# Mutating a minibinder against a DUF6922 protein

The binder covers a mostly helical surface on a DUF6922 domain-containing protein from the Patescibacteria group. Leucine, isoleucine and aromatic side chains form a hydrophobic patch, with arginines along one edge and an acidic loop along another.

Target sequence: MQQKKIPQKLQSVLWSSGVRKLNSERDKNYIIHQILSYGGLDEILWLFEKYGASQIIKTFTTTAFKDYRKARFYFVKNILLNLEDRDMSELLYVKNIPRDIRP

Starting minibinder, 81 residues: MTEKEKILKEALKEFEKALEEGGLTEEDEVLEALEKVLSDETIRIIEEAIKKGEQSPFNFLAIFMYYYYKKLKERRERREQ

Predicted structure:
């Protein structure tokens, strides 16, 4: 099993598992979504260098991850990945704020 | 990193910050934020990168921000006719 080293500085964004326990190929969908959802520009640039735009777009569009803030999802979809014309269900990506924020 | 890339990186950072901190998802608010970060110099740098066909990750992201800015600007102009 090949395991690529993930920079320790990413631990603040990749909080669900210790960075040493993550495998860049096995856990790529988690890593991509977590950085797209919470990472700053430096972390996003690392992500693009590591995986490439094609893999990032594939993960984002084919493997929904319900943990995005609404403004973050807007930024990632429409600006960062240039997918405004892609029909994507916001409900599959933006986390609910259930009982404390009722419309 | 070149001086041009530093300018583009700063514009991307300021725009992301404005979106996140403001919770901006309305097109007019997003366009206003884009207008603040896309100075004439920044736009010229992006347009040069497009003309050269440069494909670094930095230029790629800045180019997408610029295309979205142009799309929103056209939509506002249509609404105001």
């Amino acid at each position: 099993m090949q395991q690529k080293k993930i920079p320790q500085k990413l631990q603040s964004v990749l909080w669900s598992s210790g960075v040493r326990k993550l495998n860049s190929e096995r856990d790529k969908n988690y890593i991509i979504h977590q950085i797209l959802s919470y990472g700053g520009l430096d972390e996003i640039l690392w992500l693009f260098e590591k995986y490439g735009a094609s893999q990032i777009i594939k993960t984002f569009t084919t493997t929904a991850f319900k943990d995005y803030r609404k403004a973050r999802f807007y930024f990632v979809k429409n600006i960062l990945l240039n997918l405004e014309d892609r029909d994507m269900s916001e409900l599959l990506y933006v986390k609910n704020i259930p009982r404390d924020i009722r419309p | 990193m070149t001086e041009k890339e530093k300018i583009l990186k700063e514009a991307l950072k300021e725009f992301e910050k404005a979106l996140e901190e403001g919770g901006l998802t309305e097109e007019d608010e997003v366009l206003e934020a884009l207008e603040k970060v896309l100075s004439d110099e920044t736009i010229r740098i992006i347009e040069e990168a497009i003309k050269k066909g440069e494909q670094s990750p930095f230029n790629f992201l800045a180019i997408f921000m610029y295309y979205y800015y142009k799309k929103l600007k056209e939509r506002r102009e249509r609404r105001e006719q």

Helix 1 of the binder lies across target L41, F75 and R72, while helix 4 runs from target L45 and F48, past I79, to E84 and D85. Every effect on binding here is a judgment computed from predicted structures, and neither structures nor outcomes are measured. Each variant is made from and compared with the working design, the best so far, which is initially the starting sequence.

## 1. V30M

Binder V30, in helix 2, rests against target Y74. Should V30M be made, recognition of the target is predicted to deteriorate. The variant cannot be placed reliably on the target, so its contacts are unknown. A long, flexible methionine may fit beside the ring less well than a compact, branched valine. V30 stays.

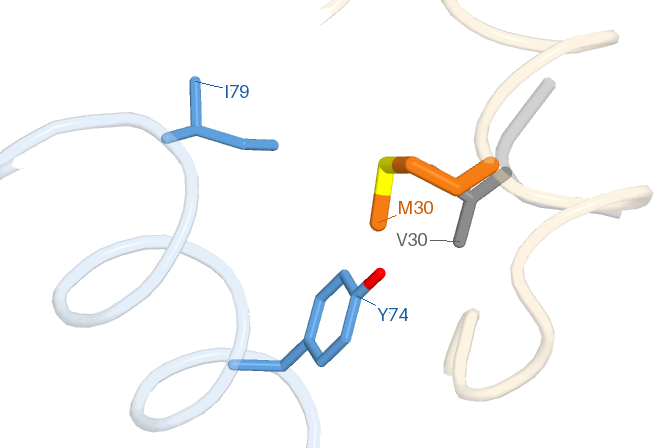
V30M beside target Y74 and I79, with the old side chain in gray, the new one in orange and target residues in blue. These views use one predicted model apiece and draw its polar contacts as dashes; only those that persist from model to model count as bonds in the text.

## 2. L19W+Y68L

Binder L19, in helix 1, touches target F75. Binder Y68, in helix 4, hydrogen-bonds to target Y74 and lies against Y74, N78, I79 and E84. With L19W+Y68L, the variant likely ranks below the working design in predicted binding, and it is set aside. No dependable complex emerges. Tryptophan may crowd its site, and leucine cannot supply the tyrosine's hydrogen bond, but the two effects cannot be separated.

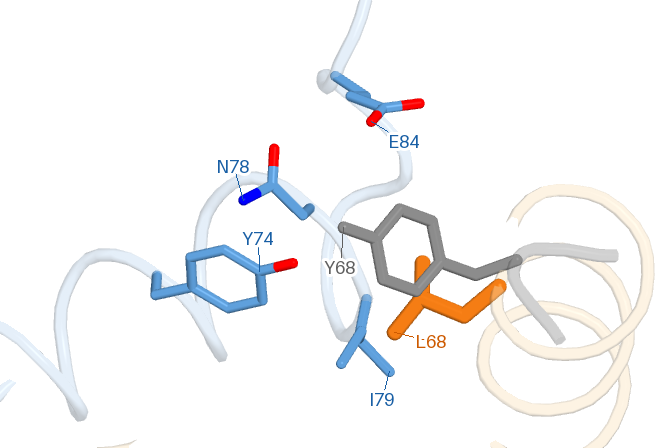
Y68L overlaid on the earlier design's pose, with target Y74, N78, I79 and E84.

## 3. E20A+V30K

Binder E20, in helix 1, forms salt bridges with target R69 and R72, and binder V30 meets target Y74. Following E20A+V30K, predicted affinity decreases relative to the working design, so neither is kept. The binding geometry is uncertain. Alanine removes the charge that complements the arginines, while lysine puts a charge at a nonpolar contact, and either could be responsible.

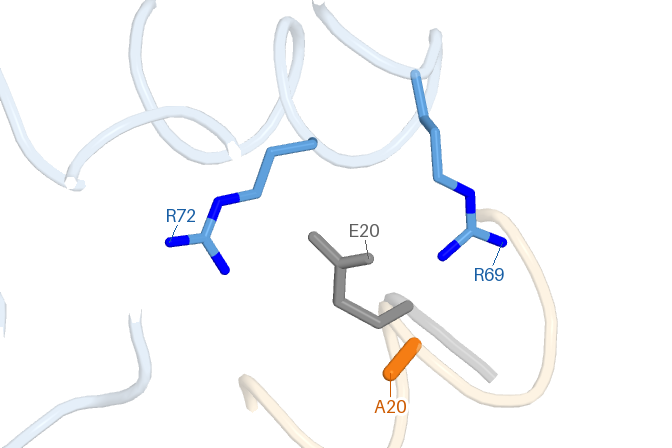
E20A overlaid on the earlier design's pose, with target R69 and R72.

## 4. L61F

Binder L61, in helix 4, sits against target F48 and L80. Should it become phenylalanine, modelled recognition continues essentially unaltered. The ring keeps target L80 and trades F48 for L41 and F75. Elsewhere, binder P57 picks up target F48, and binder E20 loses its packing against target R72. The gains and losses appear to cancel, and L61 is retained.

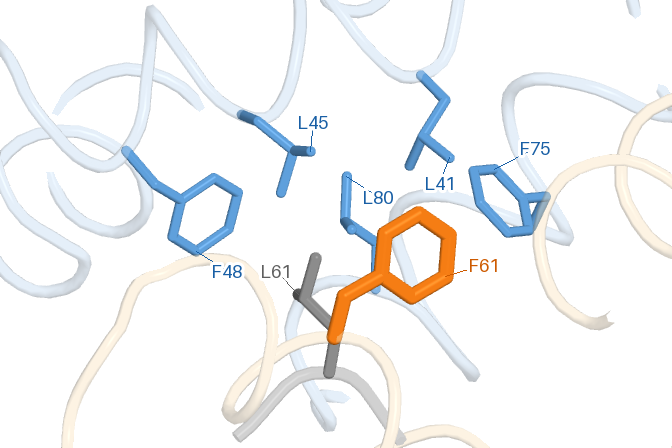
L61F among target L41, L45, F48, F75 and L80.

## 5. Y68G

Binder Y68 spans target Y74, N78, I79 and E84, with a hydrogen bond to the first. With Y68G, the binder is expected to rank below the working design, which stands. Its position on the target is unresolved. Glycine removes the whole side chain and tends to destabilize helices, so both packing and the shape of helix 4 may suffer.

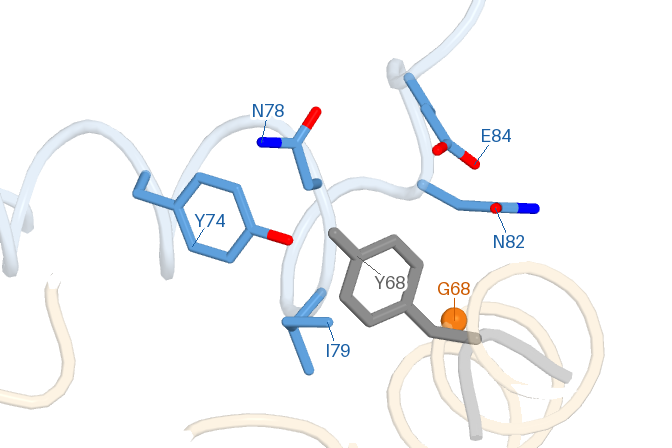
Y68G with target Y74, N78, I79, N82 and E84.

## 6. E16G

Binder E16, in helix 1, forms a salt bridge with target R72 and leans on target F75. Computed affinity following E16G falls below that of the working design, and the mutation is dropped. There is no trustworthy arrangement to inspect. Plausibly, glycine leaves target F75 less covered and loosens helix 1.

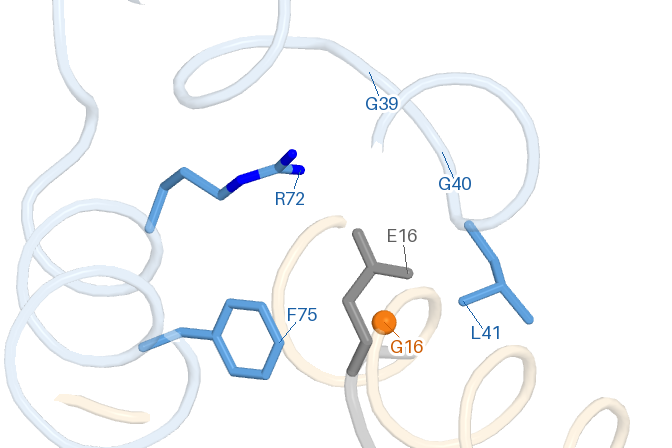
E16G with target G39, G40, L41, R72 and F75.

## 7. K71H

Binder K71, in helix 4, makes salt bridges to target E84 and D85. Should histidine replace it, recognition is expected to worsen, so K71 remains. The prediction settles on no clear binding mode. Histidine is shorter and mostly uncharged at neutral pH, which probably makes it a poorer partner for the acidic loop.

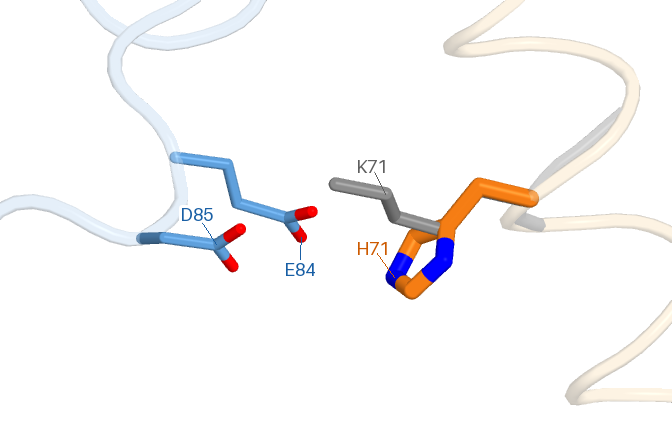
K71H overlaid on the earlier design's pose, with target E84 and D85.

## 8. R75E

Binder R75, a helical turn beyond K71, also forms a salt bridge with target E84. With R75E, the binder likely falls behind the working design in modelled binding, and R75 stays. The new contacts cannot be assigned, but reversing the charge presumably turns attraction into repulsion. Binder E27 already places a negative charge close to that same target glutamate.

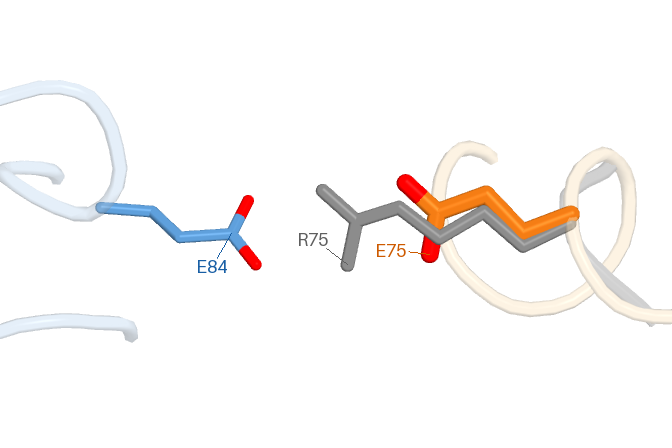
R75E overlaid on the earlier design's pose, with target E84.

## 9. Y68W+R75H

Binder Y68 hydrogen-bonds to target Y74, and both it and binder R75 contact target E84. Following Y68W+R75H, predicted affinity drops against the working design, and the pair is discarded. The modelled complex is too uncertain to interpret. Tryptophan is bulkier than tyrosine and lacks its hydroxyl, while histidine probably gives up the salt bridge. Either or both could matter.

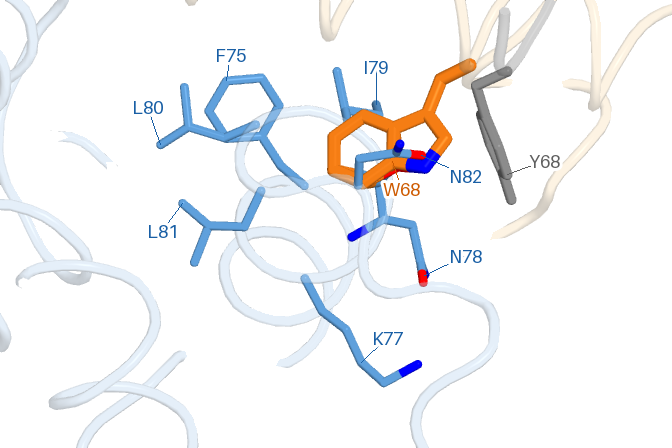
Y68W with target F75, K77, N78, I79, L80, L81 and N82.

## 10. L61K

Binder L61 occupies a hydrophobic site at target F48 and L80. Should L61K be made, computed recognition deteriorates, leaving the working design unchanged. No reliable placement is found. Since leucine and phenylalanine fare alike here, the likely difficulty is the cost of burying lysine's charge among nonpolar groups.

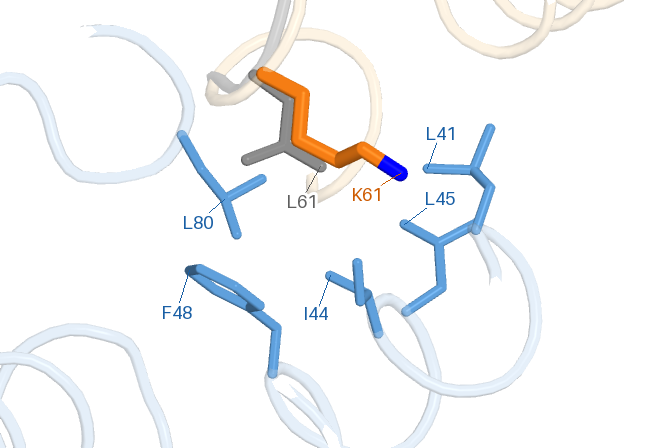
L61K overlaid on the earlier design's pose, with target L41, I44, L45, F48 and L80.

## 11. E16M+L19I

Binder E16 and L19 both touch target F75 from helix 1, and the glutamate also pairs with target R72. With E16M+L19I, the binder is predicted to rank far above the working design, and both mutations are carried forward.

Binder M16 gives up the salt bridge but lies against target G40, L41, I44 and F75, while binder I19 meets target A71. Methionine's flexible, nonpolar chain seems to fill a hydrophobic recess that suits glutamate poorly. That would also fit the result for glycine, which fills nothing. Neither mutation is tested alone, however, so the gain belongs to the pair.

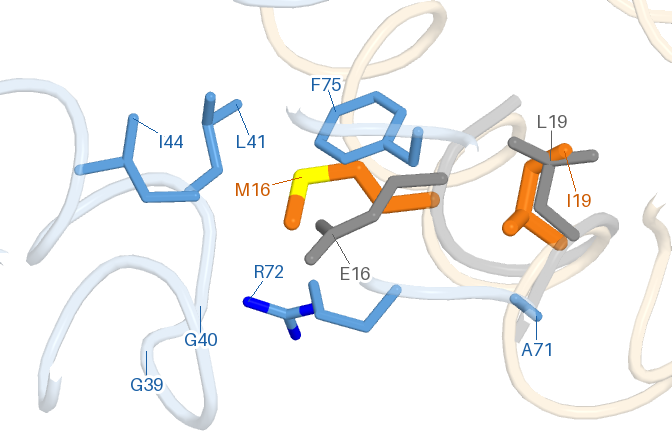
E16M+L19I with target G39, G40, L41, I44, A71, R72 and F75.

## 12. Y68V

In the new working design, binder Y68 still hydrogen-bonds to target Y74 and touches N78, I79 and E84. Predicted affinity following Y68V decreases sharply, and tyrosine is kept. Valine reaches only target I79. Binder T25 also loses target Y74, although binder I19 gains target F75 and binder V30 gains target I79. These additions apparently cannot replace the ring's broad packing and the hydrogen bond.

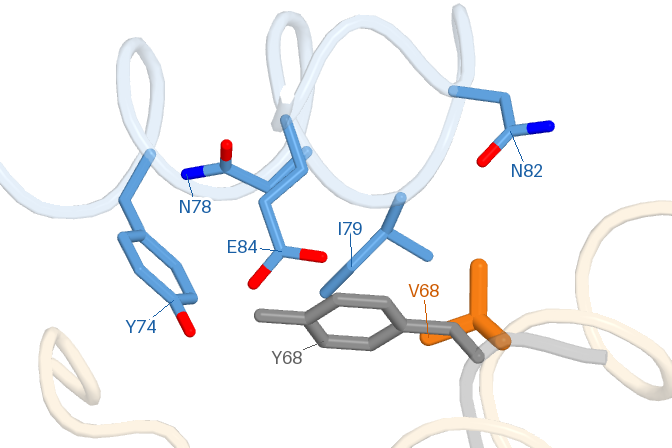
Y68V with target Y74, N78, I79, N82 and E84.

## 13. Y68R

The ring of binder Y68 lies among target Y74, N78 and I79, next to the acidic E84. Should arginine take its place, recognition is predicted to weaken, so Y68 again stays. Arginine preserves a hydrogen bond to target Y74, touches I79 and E84, and adds a salt bridge with E84, but the packing against Y74 and N78 is gone. This suggests that the ring's fit is worth more here than an extra charge pair.

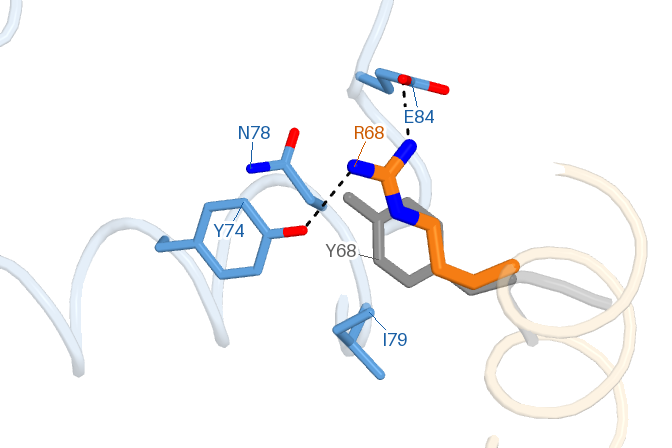
Y68R with target Y74, N78, I79 and E84.

## 14. F58V

Binder F58, near the start of helix 4, rests on target L45. With F58V, the variant likely ranks above the working design in computed binding, and it takes over that role. Valine keeps the same partner, while binder K9 gains target L45 and binder E20 recovers a salt bridge to target R69 seen in the starting model. A smaller side chain may let the helices settle more favorably, though the local contact alone does not explain the gain.

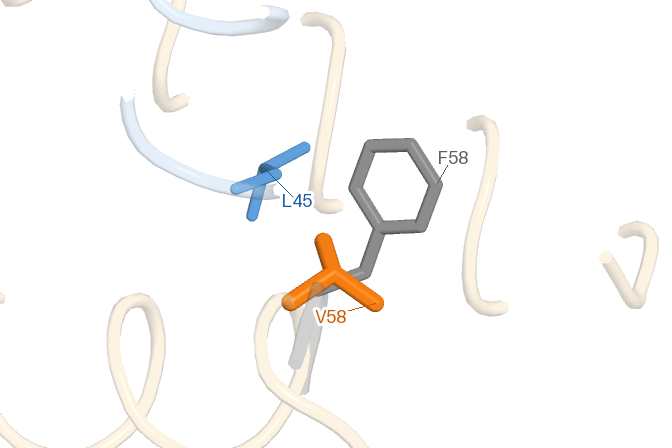
F58V beside target L45.

## 15. K13R+V30I

Binder K13, in helix 1, touches target L41, and binder V30 touches target Y74. Following K13R+V30I, modelled affinity is maintained at about the level of the working design. Arginine exchanges the contact with target L41 for a salt bridge to D42, and isoleucine stays on target Y74. Both changes are conservative and may simply be tolerated, although opposing effects could also cancel. Neither is adopted.

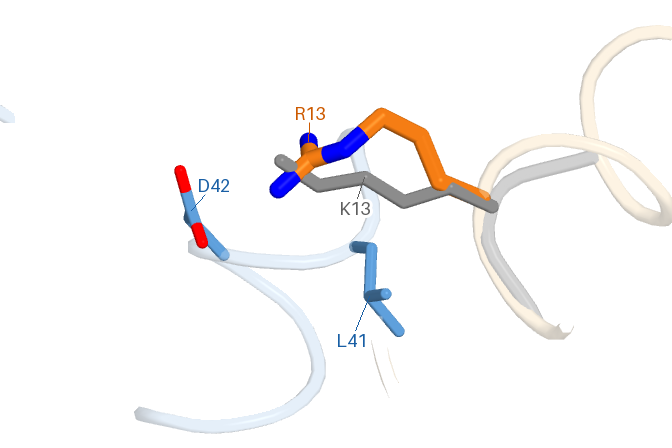
K13R with target L41 and D42.

## 16. F15P+F64Y

Binder F15, in helix 1, lies against target F75 and I79, and binder F64, in helix 4, against target L81 and N82. Should F15P+F64Y be made, recognition is expected to remain much the same, and the pair is not taken forward.

Tyrosine keeps both of its predecessor's partners. Proline only grazes target F75, and binder K9 regains target L41. Lost aromatic packing and a proline within a helix would usually be costly, and the contacts do not explain why the variant holds its place.

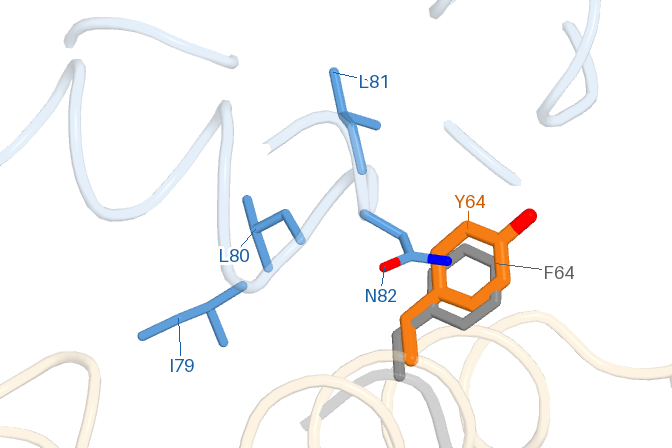
F64Y with target I79, L80, L81 and N82.

## 17. F64N

Binder F64 covers target L81 and N82, where a target helix gives way to a loop. With F64N, the binder is predicted to rank above the working design, and the mutation is kept. Asparagine replaces the ring's packing with a hydrogen bond to the backbone of target L80. Carbonyls at the end of a helix often lack partners within it, so a short polar side chain may suit this spot better than either aromatic residue.

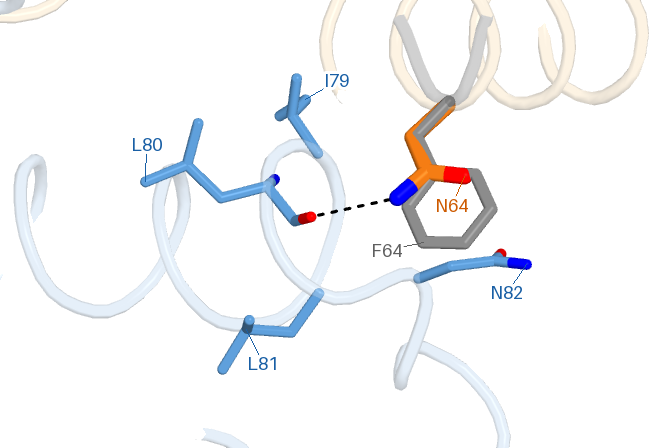
F64N with target I79, L80, L81 and N82.

## The final design

The best design overall carries E16M+L19I+F58V+F64N. It ranks far above the start in predicted binding, and its interface is modelled with confidence.

Final sequence: MTEKEKILKEALKEFMKAIEEGGLTEEDEVLEALEKVLSDETIRIIEEAIKKGEQSPVNFLAINMYYYYKKLKERRERREQ

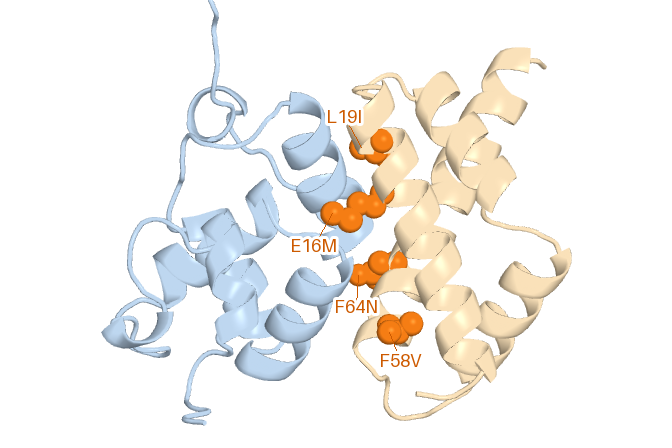
The whole final complex, with the target in pale blue, the binder in pale orange and side chains that differ from the start as orange spheres.

## What this target wants from a binder

The predictions favor nonpolar side chains over the hydrophobic patch. On helix 1, the pairing of binder M16 and I19 covers target G40, L41, I44, A71 and F75. On helix 4, position 61 accepts leucine or phenylalanine, while position 58 does better with valine than with phenylalanine, so more bulk is no guarantee of a gain. A branched residue such as valine suits binder position 30, beside target Y74.

Toward the edge of the patch, specific polar contacts are favored. Tyrosine at binder position 68 combines broad packing with a hydrogen bond to target Y74, and every variant that replaces it ranks lower. Asparagine at binder position 64 engages the target backbone. At the rim, binder K71 and R75 supply positive charge to target E84 and D85. Binder E20 likewise complements target R69 and R72, though its contribution is never isolated.

The predictions argue against glycine at binder position 16, a buried charge at 61, methionine at 30, any of the tested replacements for Y68, and removing or reversing the positive charges that face the target's acidic loop.